Designing a nanobody against a HigA family antidote protein

Our target is a bacterial addiction module antidote protein of the HigA family, the antitoxin half of a toxin–antitoxin pair. The site we will look at is a short loop and the helices around it.

The target sequence is: MTHTHPGGTIKDACLDELGLNVTDGAKVLGVTRNTLSRIVNGHSGISADMAIRLEKAGWSNADMWLRLQAAYDLAQARLHEDEIHVERYELA

The binder is a nanobody of 115 residues, which starts as: QVQLVESGGGLVQAGGSLRLSCAASGFLFRLAEFAWYRQAPGKEREWVAAIDLFFDEIKYADSVKGRFTISRDNAKNTVYLQMNSLKPEDTAVYYCYVDTSGDYWGQGTQVTVSA

Numbering runs sequentially along each chain, without an antibody scheme. The target's loop spans Gly58 to Asn61, and its neighboring helices mix nonpolar residues, such as Leu18 and Met64, with charged ones, such as Asp63 and Arg67. The structures and binding effects here are a computer model's presumably reasonable guesses, and none is measured. Each trial is compared with the best design so far, the baseline. Our first baseline has no reliably predicted position on the target.

1. We begin in the binder's CDR3, where p.Asp99Pro is predicted to weaken binding. Neither version can be placed on the target with confidence, so contacts cannot tell us why. We keep the starting design.

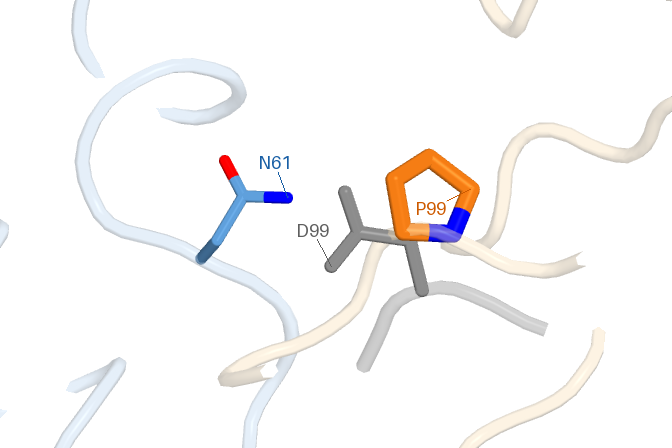
Here is p.Asp99Pro with target Asn61, the old side chain in gray, the new one in orange and the target in blue. These views use one predicted model apiece and draw its polar contacts as dashes; the description keeps to bonds found in a majority of the models.

2. With p.Phe55Gln in CDR2, computed affinity roughly matches the baseline. The binder's placement remains uncertain, so we learn little about this side chain, and Phe55 stays.

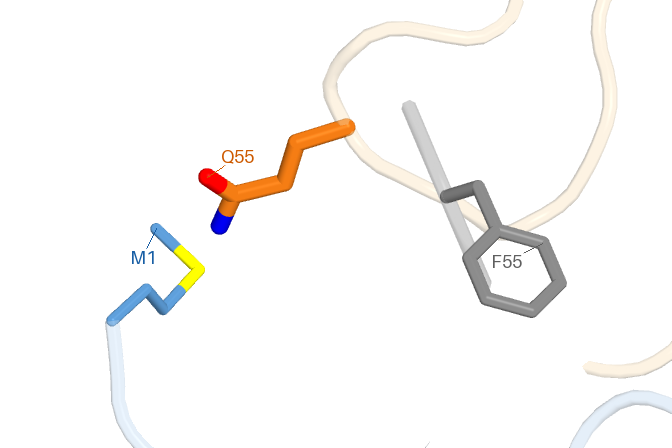
This is p.Phe55Gln with target Met1, the old binder superimposed on the new pose.

3. For p.Leu28Trp in CDR1, the prediction is a loss of affinity. Again we have no dependable interface to explain the result, and we keep Leu28.

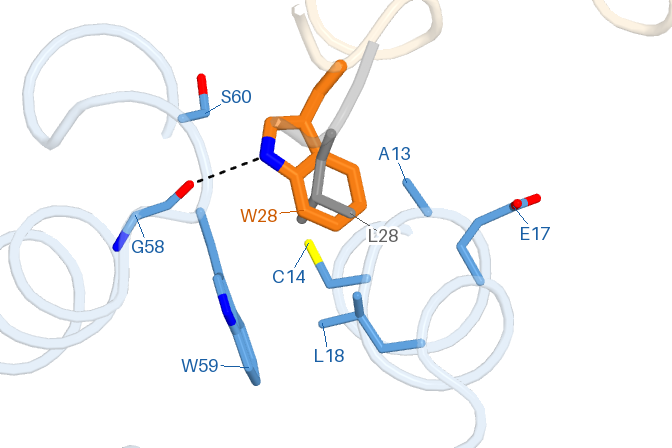
We see p.Leu28Trp with target residues including Cys14, Leu18 and Trp59.

4. Back in CDR3, p.Asp99Arg is predicted to strengthen binding. The binder now takes a credible position, with Arg99 just brushing the target's Asn61 and Asp63. Replacing a negative charge with a positive one near Asp63 plausibly turns repulsion into attraction. This becomes the baseline.

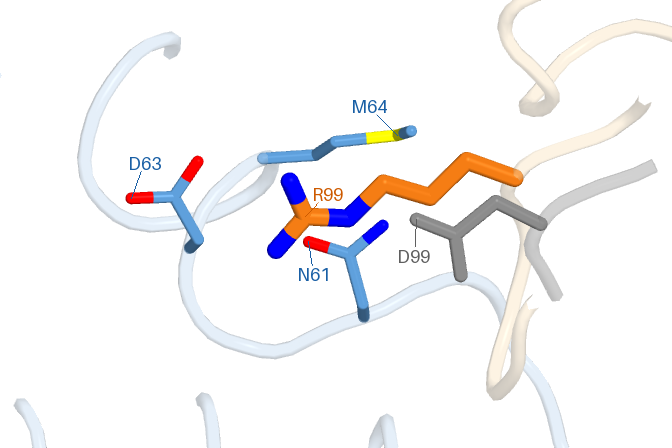
Here is p.Asp99Arg with target Asn61, Asp63 and Met64.

5. With p.Leu28Asn + p.Leu53Thr + p.Arg99Phe, one substitution in each CDR, computed affinity falls far below the baseline. Beforehand, the binder's Leu28 rests against target Cys14, Leu18 and Trp59, and its Leu53 grazes target Met64. Afterward, the whole placement is uncertain again. Losing either a hydrophobic contact or the positive charge could be responsible, but we cannot separate the three changes, and we keep none.

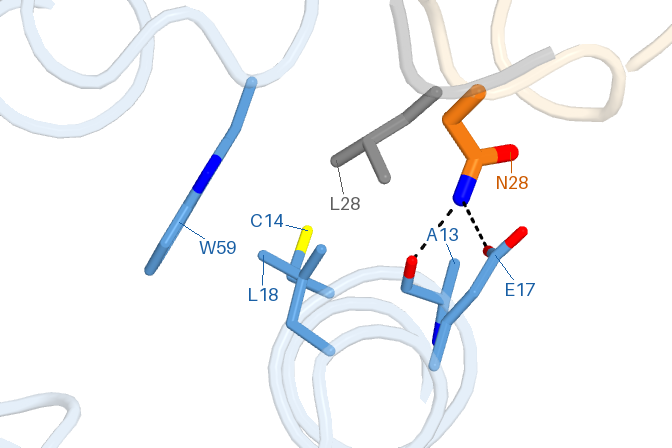
This view shows p.Leu28Asn with target residues including Cys14, Leu18 and Trp59.

6. For p.Glu33Gln in CDR1, the prediction is a large gain in affinity. Glu33 forms a salt bridge with target Arg67, whereas Gln33 hydrogen-bonds to target Asn61. The binder's Asp52 also loses its bridge to Arg67. Meanwhile its Leu31 moves from target Trp65 to Ser60, and its Phe54 and Phe55 pick up target Thr9 and Met64, respectively. An amide can donate hydrogen bonds as well as accept them, and the resulting fit against the loop seems worth more than the lost charge pairs. We carry Gln33 forward.

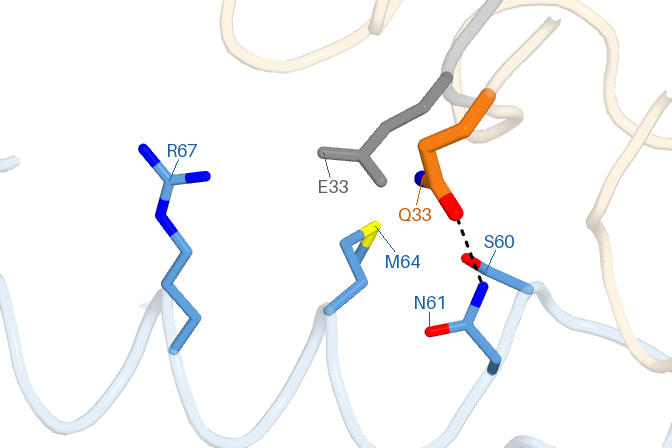
Here is p.Glu33Gln with target Ser60, Asn61, Met64 and Arg67.

7. In CDR2, p.Phe55Ser is predicted to weaken binding greatly. The ring lies against the target's Met64, Arg67 and Leu68, while serine finds no lasting contact. The binder's Phe54 also lets go of target Thr9 and Met64, and its Leu31 and Asp52 return to their earlier partners. Serine is probably too small and polar to cover this helix. The indifference to glutamine in trial 2 may simply reflect a binder with no settled interface to lose. Phe55 stays.

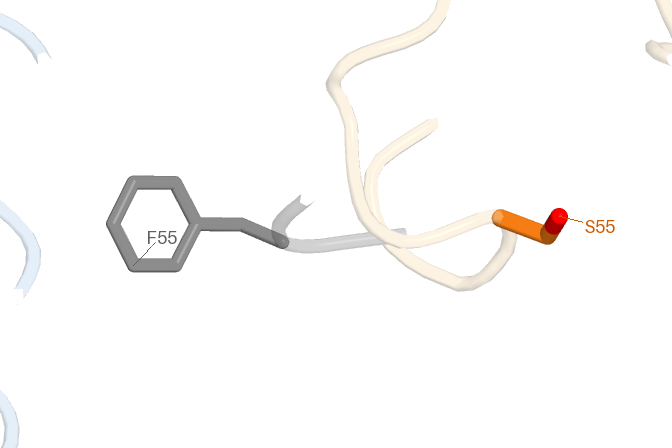
This is p.Phe55Ser, the old binder superimposed on the new pose, with no target residue near enough to draw.

8. With p.Leu31Ile + p.Asp52Asn + p.Ser101Gly, again spanning the CDRs, computed affinity rises above the baseline. Ile31 retains leucine's contacts with target Ala13 and Ser60 but loses Met64. Asn52, like the aspartate, only skims target Arg67, and now Met64 too. Where Ser101 leans on target Glu55 and Gly58, Gly101 uses its backbone to hydrogen-bond with the target's Ser60 backbone and with Asn61. The binder's Gln33 also gains target Ser60 and Met64. Glycine may let the chains approach more closely, though this trial cannot assign the credit. All three enter the baseline.

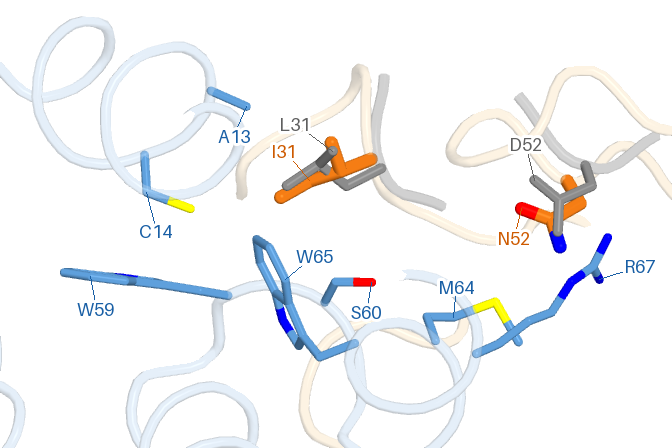
We see p.Leu31Ile + p.Asp52Asn with target residues including Ala13, Ser60, Met64 and Arg67.

9. For p.Ile31Phe + p.Asn52Gly + p.Gly102Phe, the prediction is a large loss of affinity. Phe31 reaches target Thr9 and Met64, Gly52 has no stable partner, and CDR3 position 102 trades a faint touch on target Asn61 for packing against Gly58. The binder shifts, and its Gln33 loses target Ser60 and Met64. The added rings may push it out of register, although the new glycine could also contribute. The baseline stands.

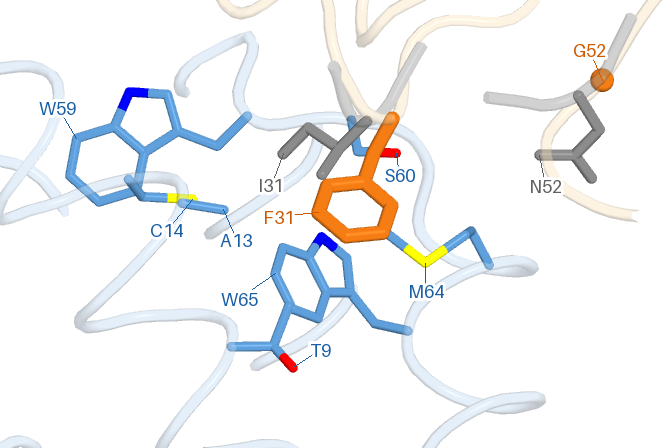
Here is p.Ile31Phe + p.Asn52Gly with target residues including Thr9, Ala13, Ser60 and Met64.

10. Across CDR1 and CDR2, p.Leu28Met + p.Gln33Thr + p.Glu57Gln is predicted to weaken binding sharply. Met28 misses target Cys14. The shorter Thr33 gives up the hydrogen bonds to target Ser60 and Asn61 and scarcely reaches Met64. At binder position 57, a salt bridge with target Arg67 becomes a hydrogen bond. Each loss could matter, and we take none of these substitutions forward.

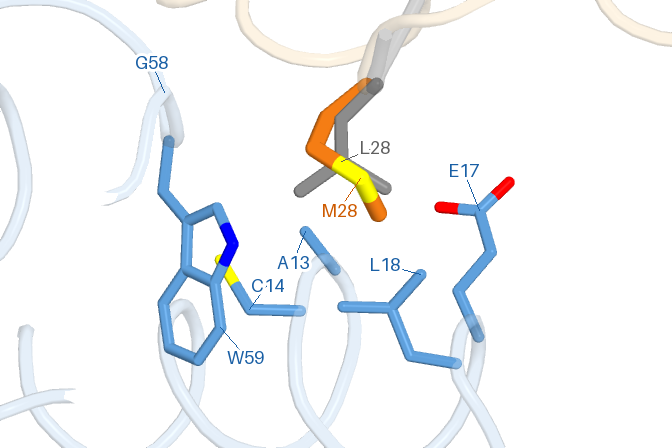
This view shows p.Leu28Met with target residues including Cys14, Glu17, Leu18 and Trp59.

11. With p.Gly101His in CDR3, computed affinity drops below the baseline. Histidine lies against target Gly58 and hydrogen-bonds to its backbone, but glycine's backbone bonds to target Ser60 and Asn61 disappear. So does the bond from binder Gln33 to Ser60. A side chain here apparently obstructs the close approach to the loop, so Gly101 stays.

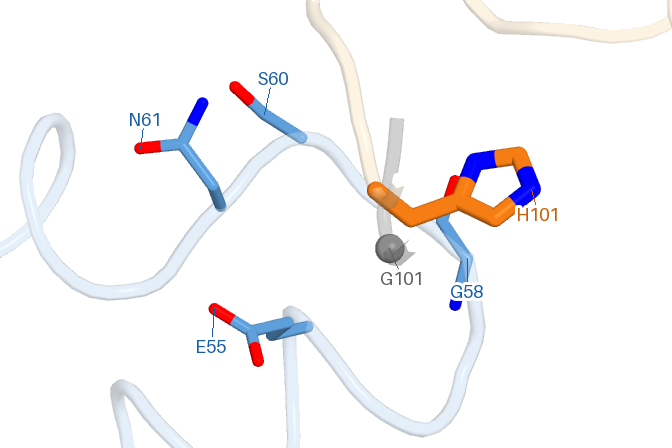
Here is p.Gly101His with target Glu55, Gly58, Ser60 and Asn61.

12. For p.Leu28Met on its own, the prediction is a loss of affinity. Methionine still meets target Glu17, Leu18 and Trp59, but again misses Cys14, suggesting that branched leucine fills this patch better. The loss is smaller than in trial 10, so the other substitutions there probably add a cost. We keep Leu28.

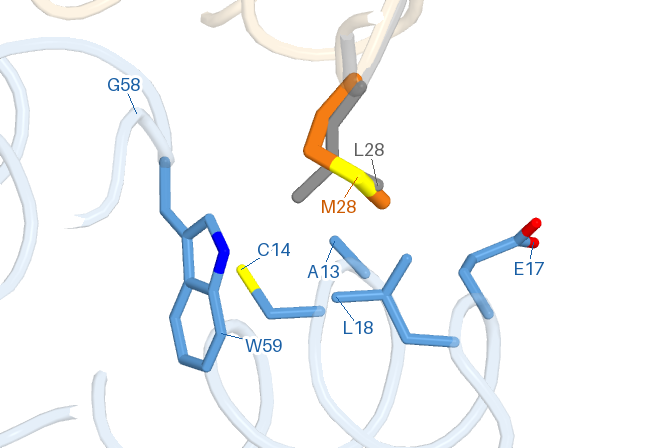
We see p.Leu28Met with target Ala13, Cys14, Glu17, Leu18, Gly58 and Trp59.

13. In CDR2, p.Glu57Trp is predicted to weaken binding. The salt bridge to target Arg67 gives way to a glancing contact. An aromatic ring can stack on arginine, but here it seems a poor replacement for the opposite charge. Glu57 stays.

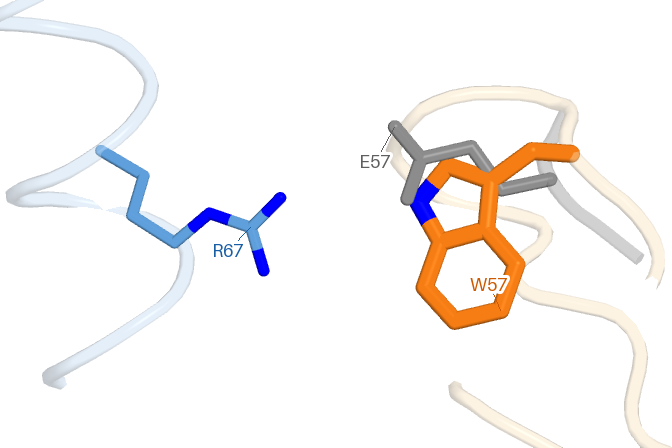
This is p.Glu57Trp with target Arg67.

14. With p.Gly101Thr in CDR3, computed affinity falls far below the baseline. Threonine sits against target Gly58 and, like histidine, forfeits the backbone bonds to target Ser60 and Asn61. Binder Gln33 again loses its bond to Ser60. Serine, histidine and threonine all lack glycine's bonding pattern, which suggests that it depends on having no side chain. We keep Gly101.

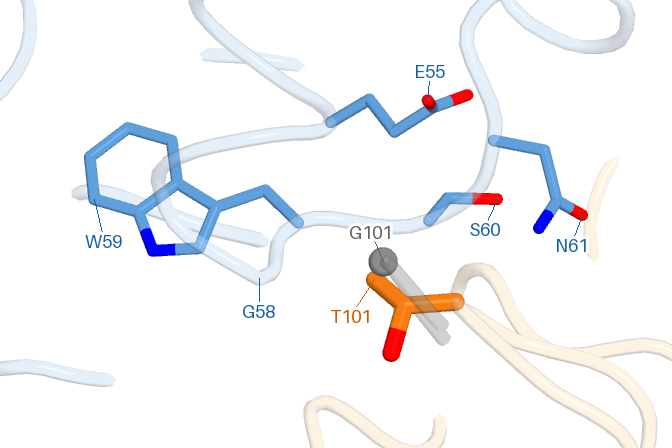
Here is p.Gly101Thr with target residues including Gly58, Ser60 and Asn61.

15. For p.Thr100Ser, next door in CDR3, the prediction is essentially no change in affinity. Both residues hydrogen-bond to the backbone of target Gly58, so the shared hydroxyl seems sufficient and the methyl group dispensable. The baseline retains Thr100.

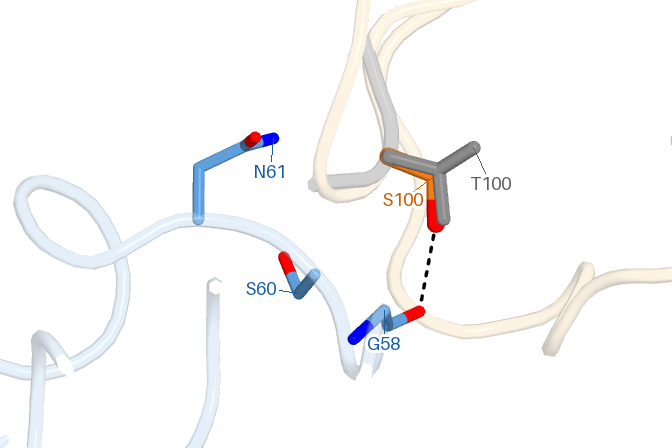
We see p.Thr100Ser with target Gly58, Ser60 and Asn61.

16. In CDR2, p.Phe54Arg is predicted to weaken binding greatly. Phenylalanine nestles among target Ser60, Met64, Trp65 and Leu68, while arginine retains only Leu68. The binder's Phe55 loses target Met64, and its Gln33 loses Ser60. A new salt bridge from binder Arg30 to target Asp12 does not compensate. This largely hydrophobic surface probably suits a ring much better than a charge, and Phe54 stays.

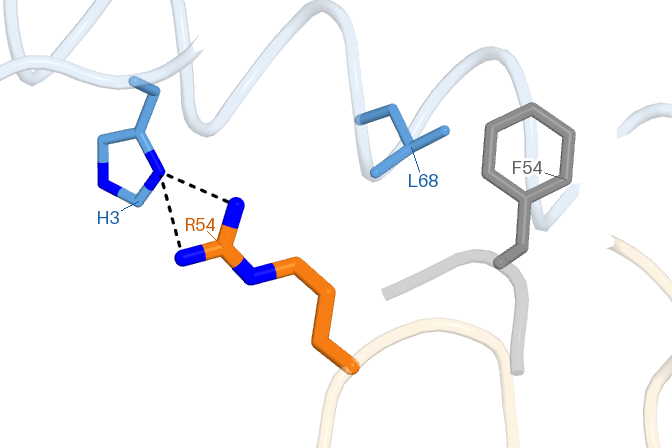
This is p.Phe54Arg with target His3 and Leu68, the old binder superimposed on the new pose.

Our best design is therefore the one from trial 8, carrying p.Leu31Ile + p.Glu33Gln + p.Asp52Asn + p.Asp99Arg + p.Ser101Gly. Its interface is modelled with confidence, and it is predicted to bind far better than the starting design.

Its sequence is: QVQLVESGGGLVQAGGSLRLSCAASGFLFRIAQFAWYRQAPGKEREWVAAINLFFDEIKYADSVKGRFTISRDNAKNTVYLQMNSLKPEDTAVYYCYVRTGGDYWGQGTQVTVSA

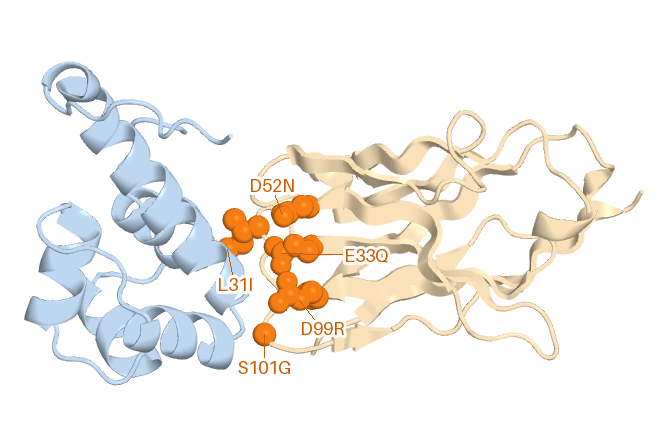
The whole final complex shows the target in pale blue and the binder in pale orange, with side chains that differ from the start as orange spheres.

So what does this target want? Along its loop, the predictions favor close hydrogen bonding. The binder supplies this with a neutral amide at 33, a small hydroxyl residue at 100 and glycine at 101. They also favor arginine at binder position 99, which in the final design contacts target Asn61 and forms a salt bridge with Asp63.

Around the loop, the predictions favor well-fitted hydrophobic side chains. Binder Leu28 covers target Cys14, Leu18 and Trp59, and an aliphatic residue at 31 meets target Ala13 and Ser60. The binder's Phe54 and Phe55 cover the target helix around Met64 and Leu68, while its Glu57 supplies a negative charge for target Arg67.

The predictions argue against acids at binder positions 33 and 99, polar or charged replacements for the paired phenylalanines, and even methionine for Leu28. More tentatively, they discourage added rings at 31 and 102, which are tried only in combination. And they favor leaving position 101 without a side chain, so that the binder's backbone can meet the target's.